# Reading binder changes against Xenopus ASC

The target is the Xenopus apoptosis-associated speck-like protein containing a CARD (ASC).

Target sequence: MGLQQSKMLPTKTADDLINKLPRSTLRETLVKTLEMLGRGQFNEFKERLSGWDVSPGYERIPMGSLQGADVGKVADLIIDYYKNSYGVKVTLGVLGAIGAKSAANHLEKIKEMSL

Starting binder: SSEAERAALEAEYDRLFRELFSAAFKYHALRAGAGGEEKERLLREHRRQARRIRRRLYRVIDRLEAQ

A model of the two together, with the target as the first chain:
Amino acid sequence: MGLQQSKMLPTKTADDLINKLPRSTLRETLVKTLEMLGRGQFNEFKERLSGWDVSPGYERIPMGSLQGADVGKVADLIIDYYKNSYGVKVTLGVLGAIGAKSAANHLEKIKEMSL
Amino acid sequence: SSEAERAALEAEYDRLFRELFSAAFKYHALRAGAGGEEKERLLREHRRQARRIRRRLYRVIDRLEAQ
């Protein structure tokens, strides 16, 4: 299936481009974002992530998978469970819920690819 | 060979995405320190560069999918 090239579709959204990101690039971005969290905030992030009210069709990441996980493993779990676009959306939501504004702003930069 | 051609296209795909990603992050950082008319100029320059990169990227995607 070829990509549609149409100027009349909604502008190439951040979602469309994020979904096309290579896994390694997205993973690196998530890791750098989560590395901005202090240890207490990172533990809070994992707890809030496991309880996140995800959209229909997605499953929550079990806390058992997140216990003891470092930033790399958490990034992998986010991508595995939620894929690119929804994974970014969930991560931003959880960062917002724990008050990690600097980390959330860092991750938001990815949306500038679509401008 | 077609394997070599596909590998070259996949490498170009990765390179173009990294270029676009880098441009987006650079623009975001620059606009944070800018106001008014400077911010508008930075946006126009970013949109021009990002559009050029995206055109190249979609051509590579089309070729990959044609294989």
């Amino acid at each position: 299936m070829g990509l549609q090239q149409s100027k009349m579709l909604p502008t190439k959204t951040a979602d469309d481009l994020i979904n096309k990101l290579p896994r390694s690039t997205l993973r690196e971005t998530l890791v750098k974002t989560l590395e901005m969290l202090g240890r207490g905030q990172f533990n809070e992030f994992k707890e809030r992530l496991s309880g996140w009210d995800v959209s229909p069709g997605y499953e929550r990441i079990p806390m058992g998978s997140l216990q003891g996980a470092d930033v790399g493993k958490v990034a992998d779990l986010i991508i595995d469970y939620y894929k690119n676009s929804y994974g970014v959306k969930v991560t931003l939501g959880v960062l917002g819920a724990i008050g990690a504004k600097s980390a959330a702003n860092h991750l938001e930069k990815i949306k500038e690819m679509s401008l | 060979s077609s394997e070599a051609e596909r590998a070259a296209l996949e490498a170009e795909y990765d390179r173009l995405f990294r270029e676009l990603f880098s441009a987006a992050f650079k623009y975001h950082a620059l606009r944070a320190g800018a106001g008014g008319e400077e911010k508008e100029r930075l946006l126009r320059e970013h949109r021009r560069q990002a559009r050029r990169i995206r055109r190249r990227l979609y051509r590579v995607i089309d070729r990959l999918e044609a294989q």

Every structure and every gain or loss in binding here comes from a computational model judging predicted interfaces, not from measurement.

## Step 1: His28Phe + Asp62Glu

In the binder's first helix, His28 lies against the target's Lys109 and hydrogen-bonds to its Glu112. Asp62, in the second helix, grazes the target's Leu3.

The variant is predicted to bind far better and becomes the baseline. The pose shifts, and Phe28 meets the target's Lys109, Ile110 and Met113, while Glu62 has no steady partner. A nonpolar ring plausibly suits this greasy patch, though neither change is tested alone.

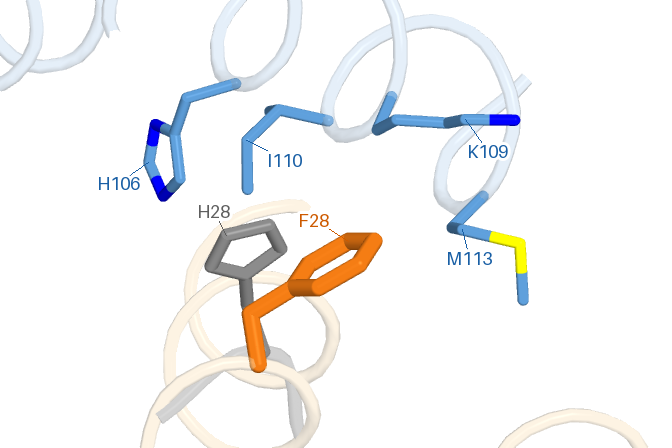
His28Phe near the target's Lys109, Ile110 and Met113, with the old binder overlaid on the new pose (old side chain gray, new orange, target residues blue). These views use one predicted model apiece and draw its polar contacts as dashes; a bond that most other predictions lack is treated as absent in the text.

## Step 2: Phe21Gly + Phe25Leu + Leu43Arg + Tyr58His

Binder Phe21 sits among the target's Leu21, Thr25, Thr29, Ile110, Ser114 and Leu115, and Phe25 covers its Thr29, Lys32, His106 and Ile110. Leu43 skims target Met113, and Tyr58 rests on target Leu17.

This set comes out far behind in the prediction, with no reliable pose. Glycine removes a central ring and destabilizes helices, making it a likely contributor.

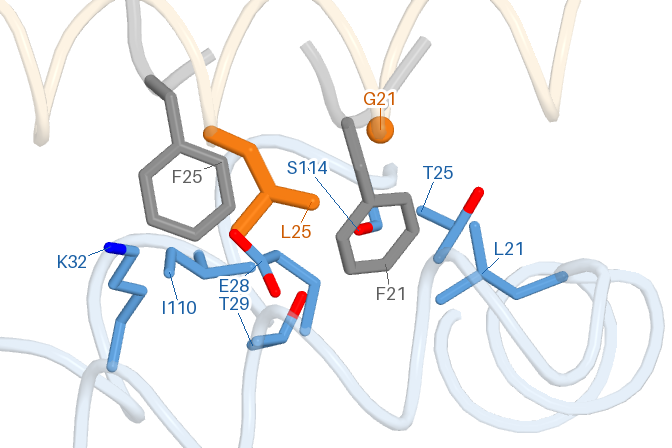
Phe21Gly and Phe25Leu by the target's Leu21, Thr25, Thr29 and Ile110.

## Step 3: Phe21Tyr + Phe28Glu

Both binder rings touch the target's Ile110, with Phe21 also reaching its Leu21 and Leu115, and Phe28 its Met113.

The pair is predicted to diminish binding sharply. In a shifted pose, Tyr21 hydrogen-bonds to target Thr29 but leaves the leucines and isoleucine, and Glu28 keeps only target Lys109. The new bond apparently cannot repay the lost nonpolar packing.

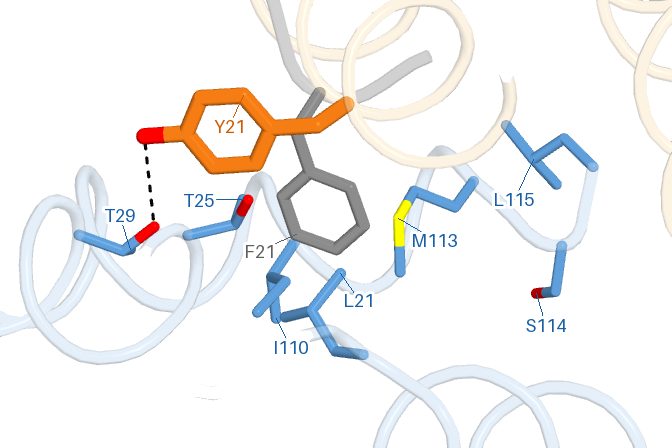
Phe21Tyr among the target's Leu21, Thr25, Thr29 and Ile110.

## Step 4: Tyr13Met

Tyr13, early in the binder's first helix, touches the target's Lys20 and Pro22 and hydrogen-bonds to that lysine's backbone.

By the score, methionine is far superior, and it joins the baseline. Met13 keeps only the packing on target Lys20, while binder Phe25 trades target His106 for Glu28. A flexible side chain may let the helix settle, but the contacts do not explain so large a gain.

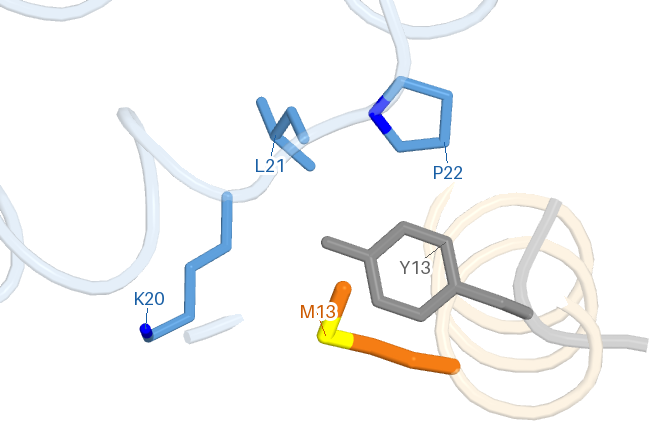
Tyr13Met beside the target's Lys20, Leu21 and Pro22.

## Step 5: Arg18Gln + Leu43Val + Ile61Asp + Glu65Ala

Near the binder's end, Ile61 leans on the target's Lys20, and Glu65 forms a salt bridge with it. Arg18 brushes target Pro22, Ser24 and Thr25, and Leu43 brushes Met113.

By the model, this variant is much less likely to bind. Gln18 hydrogen-bonds to target Thr25 and Asp61 pairs with target Lys12 and Lys20, but Val43, Ala65 and Met13 make no steady contact. Exposed salt bridges may be poor substitutes for packing along the lysine's hydrocarbon stem.

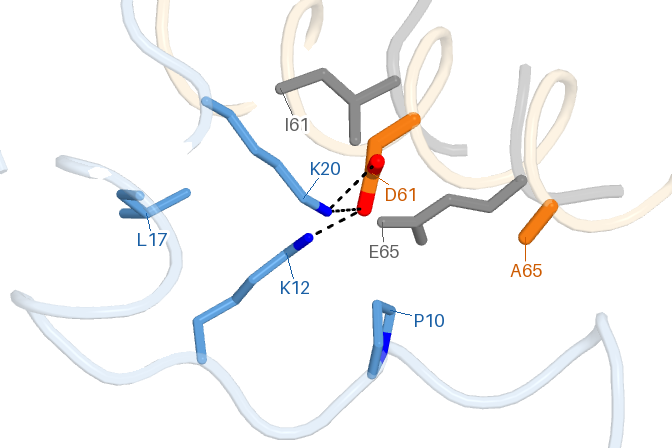
Ile61Asp and Glu65Ala near the target's Lys12 and Lys20.

## Step 6: Ile61Gln

Here only Ile61 changes, at the binder's contact with target Lys20.

Glutamine is predicted to bind far worse, and no dependable pose emerges. Together with step 5, this suggests that a polar group cannot replace isoleucine's compact nonpolar surface.

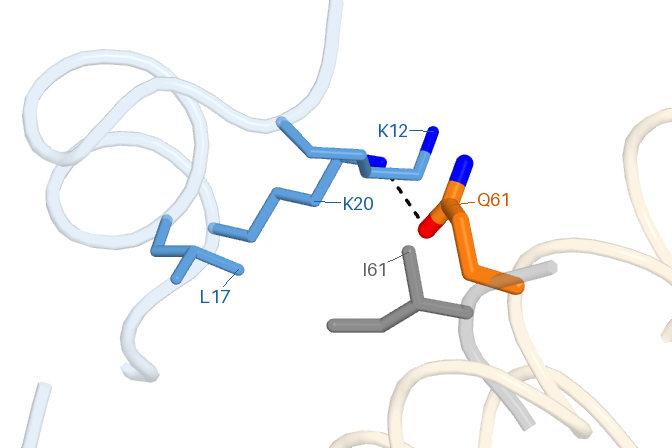
Ile61Gln near the target's Lys12, Leu17 and Lys20.

## Step 7: Phe17Leu + Tyr27His + Arg54Glu + Glu62Val

Binder Phe17 nestles against the target's Leu17, Lys20, Leu21 and Pro22. Tyr27 touches target Met113, Arg54 hydrogen-bonds to the target backbone at Met113 and Ser114, and Glu62 grazes target Lys12.

The result is far inferior by the score, and its placement is uncertain. Leucine offers less surface than the ring, and glutamate cannot donate arginine's hydrogen bonds, so either could matter.

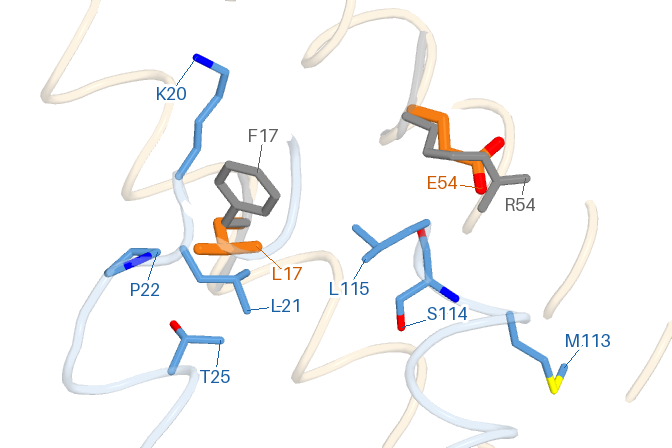
Phe17Leu and Arg54Glu, overlaid on the earlier pose, near the target's Leu21, Pro22, Met113 and Ser114.

## Step 8: Asp14Asn + Phe28His + His46Tyr + Tyr58Leu

Binder Phe28 spans the target's His106, Lys109, Ile110 and Met113. Asp14 touches target Pro22, His46 skims target Met113, and Tyr58 lies on target Leu17.

The combination is predicted to bind much worse and finds no convincing pose. Restoring the polar histidine at 28 is a reasonable suspect given step 1, but it is not isolated.

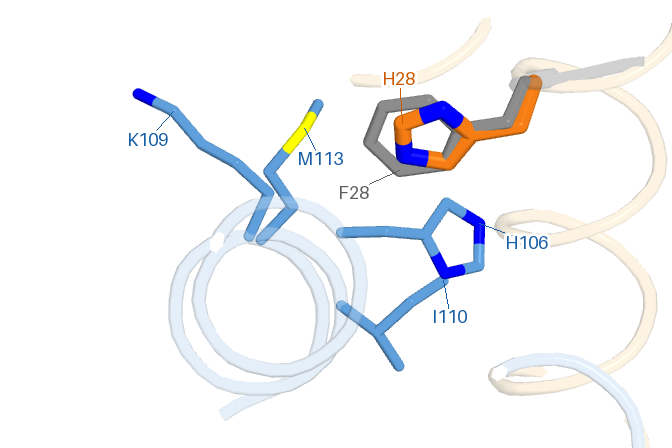
Phe28His, overlaid on the earlier pose, by the target's His106, Lys109, Ile110 and Met113.

## Step 9: Asp14Asn + Ala23Leu + Arg31Ala + Arg54Lys

Binder Asp14 rests on target Pro22, while Ala23 and Arg31 have no steady partners. Arg54 engages the target's last residues, Met113 through Leu115.

This variant comes out ahead in the prediction, and all four changes enter the baseline. Asn14 keeps its contact, and Leu23 and Ala31 stay clear. Lys54 packs against target Leu115 and bonds to its backbone. Binder Phe21 gains target Thr29, and Ala24 gains Ile110 and Met113, so closer seating of the first helix may explain the shared benefit.

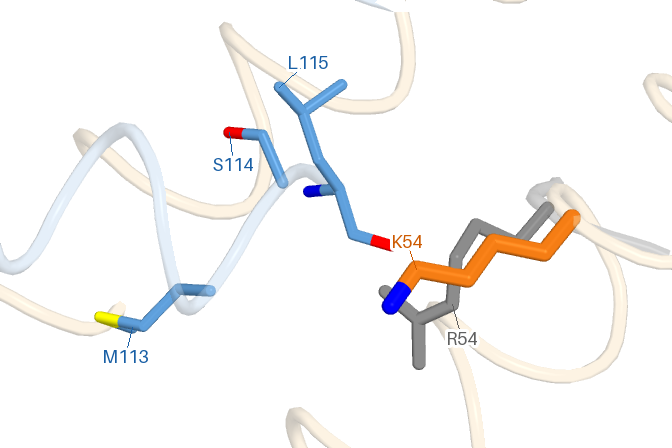
Arg54Lys beside the target's Met113, Ser114 and Leu115.

## Step 10: Asn14Gln + Phe17Tyr + Phe25Asn + Tyr58Gln

Binder Asn14 and Phe17 share target Pro22. Phe25 covers the target's Thr29, Lys32 and Ile110, and Tyr58 its Lys12 and Leu17.

Together the changes are predicted to diminish binding greatly. The binder docks differently: Gln14, Tyr17 and Asn25 bond to the target backbone at Leu17, Lys111 and Thr25 respectively, and Gln58 hardly touches the target. Added polarity seems to disrupt the original aromatic fit.

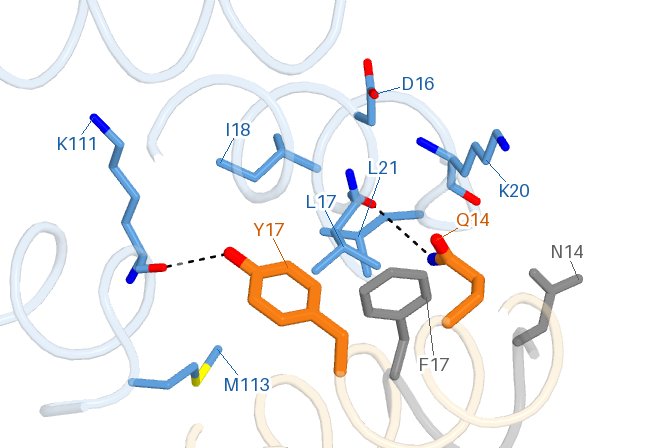
Phe17Tyr and Asn14Gln near the target's Leu17, Lys20, Leu21 and Lys111.

## Step 11: Glu62Leu

Glu62, late in the binder's second helix, only brushes target Lys12.

Predicted binding is about the same, so the baseline stands. Leu62 finds no steady partner, which suggests a peripheral position.

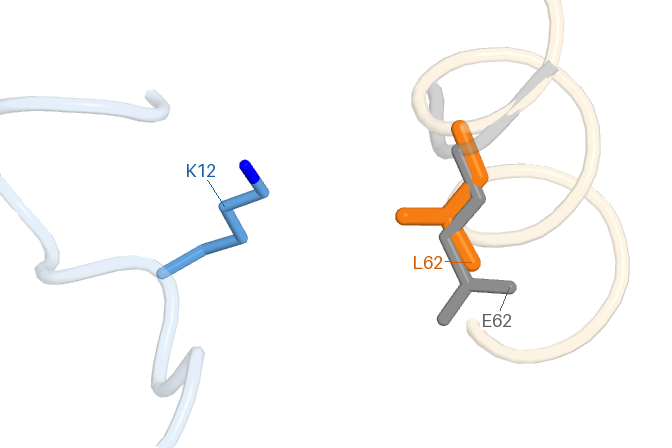
Glu62Leu near the target's Lys12.

## Step 12: Leu20Val

Leu20, in the binder's first helix, makes glancing contact with target Ser114.

The two designs finish level in the prediction, and leucine stays. Val20 packs against that serine, and binder Lys54 and Tyr58 add backbone bonds to the target's tail, but Phe21 loses target Thr29. These effects may cancel.

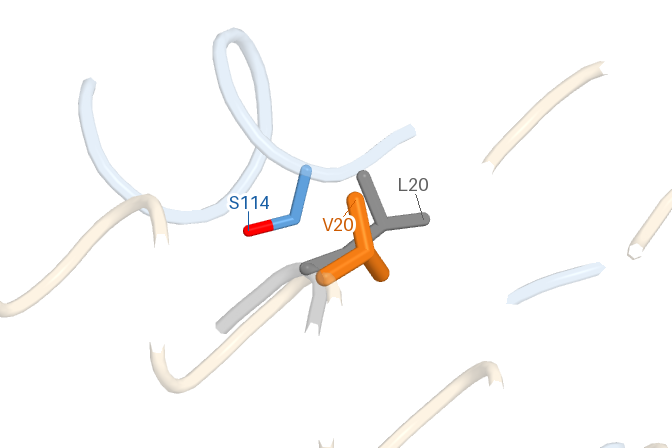
Leu20Val beside the target's Ser114.

## Step 13: Phe21Met + Glu62Ala

Binder Phe21 bridges the target's Leu21, Thr25 and Thr29 to its Ile110, Ser114 and Leu115. Glu62 sits at the fringe, near target Lys12.

By the model, this pair is far less likely to bind. Met21 retains only target Leu21, Thr25 and Ser114, and Ala62 has no steady contact. Since position 62 tolerated leucine, the likelier cause is that slender methionine underfills the ring's space.

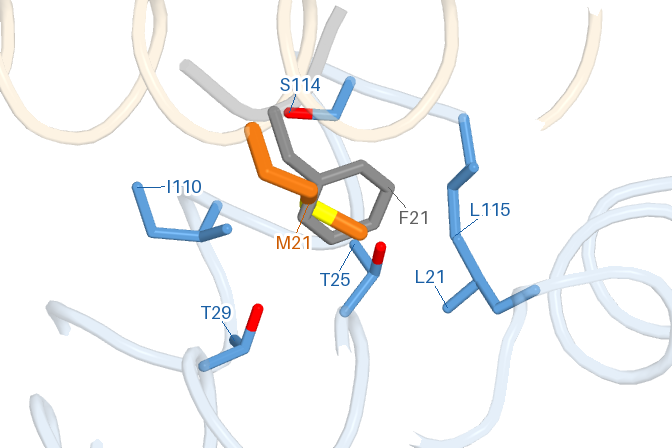
Phe21Met among the target's Leu21, Thr25, Ile110 and Ser114.

## Step 14: Phe17Tyr + Ala24Leu + His46Leu + Glu65Gln

Binder Phe17 occupies the patch around target Leu21, and Ala24 lies against target Ile110 and Met113. His46 also touches that methionine, while Glu65 pairs with target Lys20.

The variant falls far behind in the prediction, without a trustworthy pose. Crowding at 24, a buried hydroxyl at 17 and the loss of charge at 65 are all possible causes.

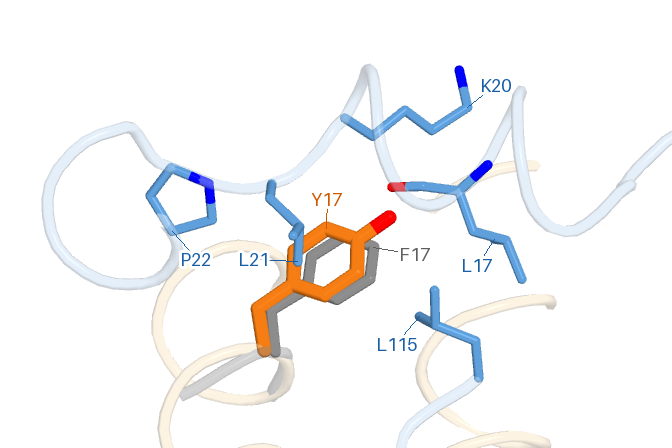
Phe17Tyr, overlaid on the earlier pose, by the target's Leu17, Lys20, Leu21 and Pro22.

## Step 15: Phe17Tyr + Arg18Met + Ala24Leu + Ile61Met

The changes at binder Phe17 and Ala24 recur, joined by changes to Arg18, which skims target Thr25, and Ile61, which lies on target Lys20.

This design is predicted to bind far worse, and its pose is unresolved. The repetition casts suspicion on Tyr17 and Leu24 without separating them.

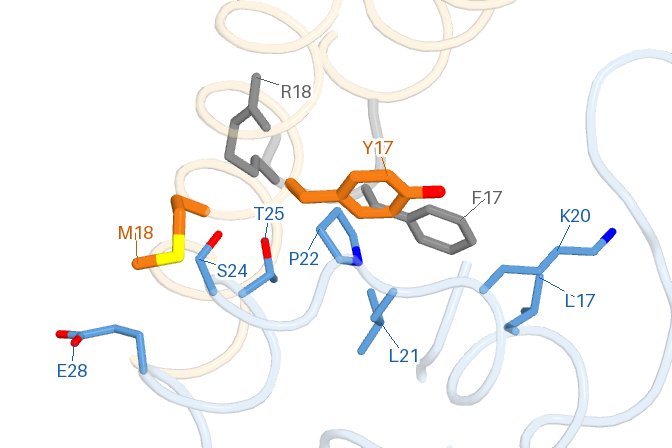
Phe17Tyr and Arg18Met near the target's Leu21, Pro22 and Thr25.

## Step 16: Phe17Met + His46Phe

Binder Phe17 contacts the target's Leu17, Lys20, Leu21 and Pro22, and His46 contacts its Met113.

By the score, the pair is greatly inferior. Both new residues keep the same partners, although binder Phe21 loses target Thr29 and Ala24 loses Ile110. The fit may loosen, but these small differences hardly explain the drop.

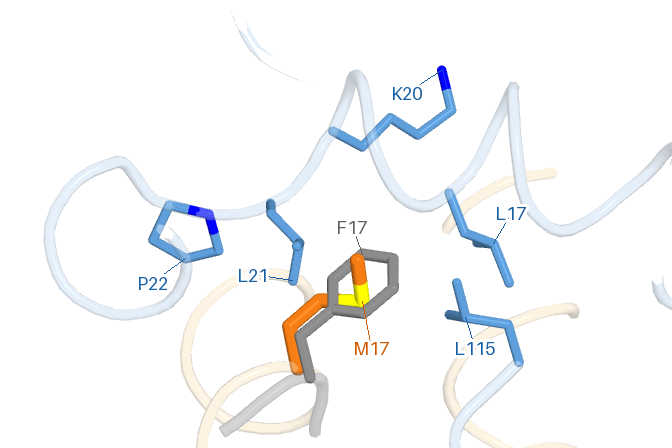
Phe17Met against the target's Leu17, Lys20, Leu21 and Pro22.

## Step 17: Ala24Lys + Phe25Asp

These binder neighbors both touch target Ile110, with Ala24 also on its Met113 and Phe25 on its Thr29 and Lys32.

The changes are predicted to diminish binding severely, leaving no credible pose. Burying charges against this largely nonpolar surface is probably costly.

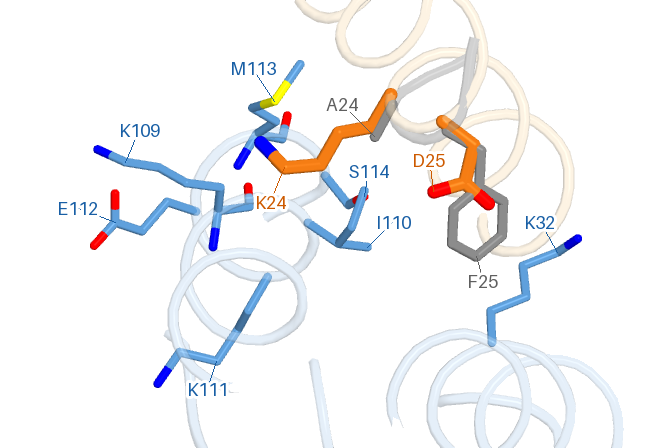
Phe25Asp and Ala24Lys, overlaid on the earlier pose, near the target's Lys32, Ile110 and Met113.

## Step 18: Phe21Leu + Phe25Ile + Phe28Met + Glu65Leu

The three binder rings surround target Ile110, and Glu65 forms the salt bridge to target Lys20.

The variant is much less likely to bind, by the model, and cannot be placed reliably. All the replacements are hydrophobic, so ring size and shape may matter, though removing the acid could also contribute.

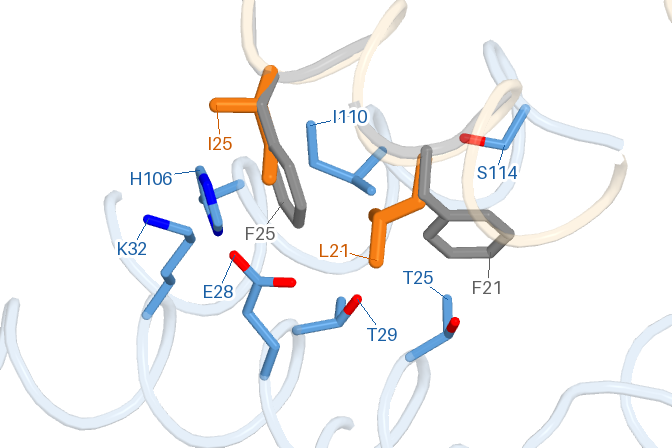
Phe21Leu and Phe25Ile, overlaid on the earlier pose, near the target's Thr25, Thr29, Lys32 and Ile110.

## What the target asks of a binder

The best design is the step 9 baseline, carrying Tyr13Met + Asp14Asn + Ala23Leu + His28Phe + Arg31Ala + Arg54Lys + Asp62Glu. It is predicted to bind far better than the start, with a confidently modelled interface.

Final binder: SSEAERAALEAEMNRLFRELFSLAFKYFALAAGAGGEEKERLLREHRRQARRIKRRLYRVIERLEAQ

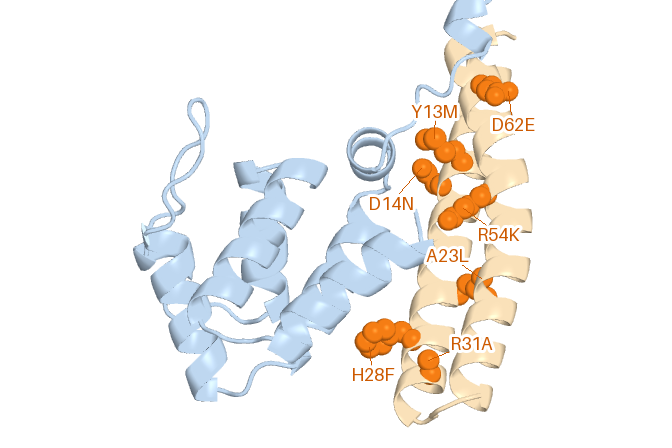
The final complex, with the target pale blue, the binder pale orange and side chains that differ from the start as orange spheres.

The predictions favor phenylalanines at binder positions 17, 21, 25 and 28, covering the target from Leu17 and Leu21 across Thr29 to Ile110 and Met113, with a small alanine at 24. This evidence comes from combined changes, so each residue's share is uncertain.

Single changes support methionine over tyrosine at binder position 13 and isoleucine over glutamine at 61, both against target Lys20. The favored design also has a basic hydrogen-bond donor at 54 for the target's tail and a glutamate at 65 for its Lys20. Binder positions 20 and 62 tolerate the lone substitutions tried.

The predictions argue against shrinking the central rings, adding polarity or charge among them, enlarging Ala24, or trading nonpolar packing for new hydrogen bonds and salt bridges.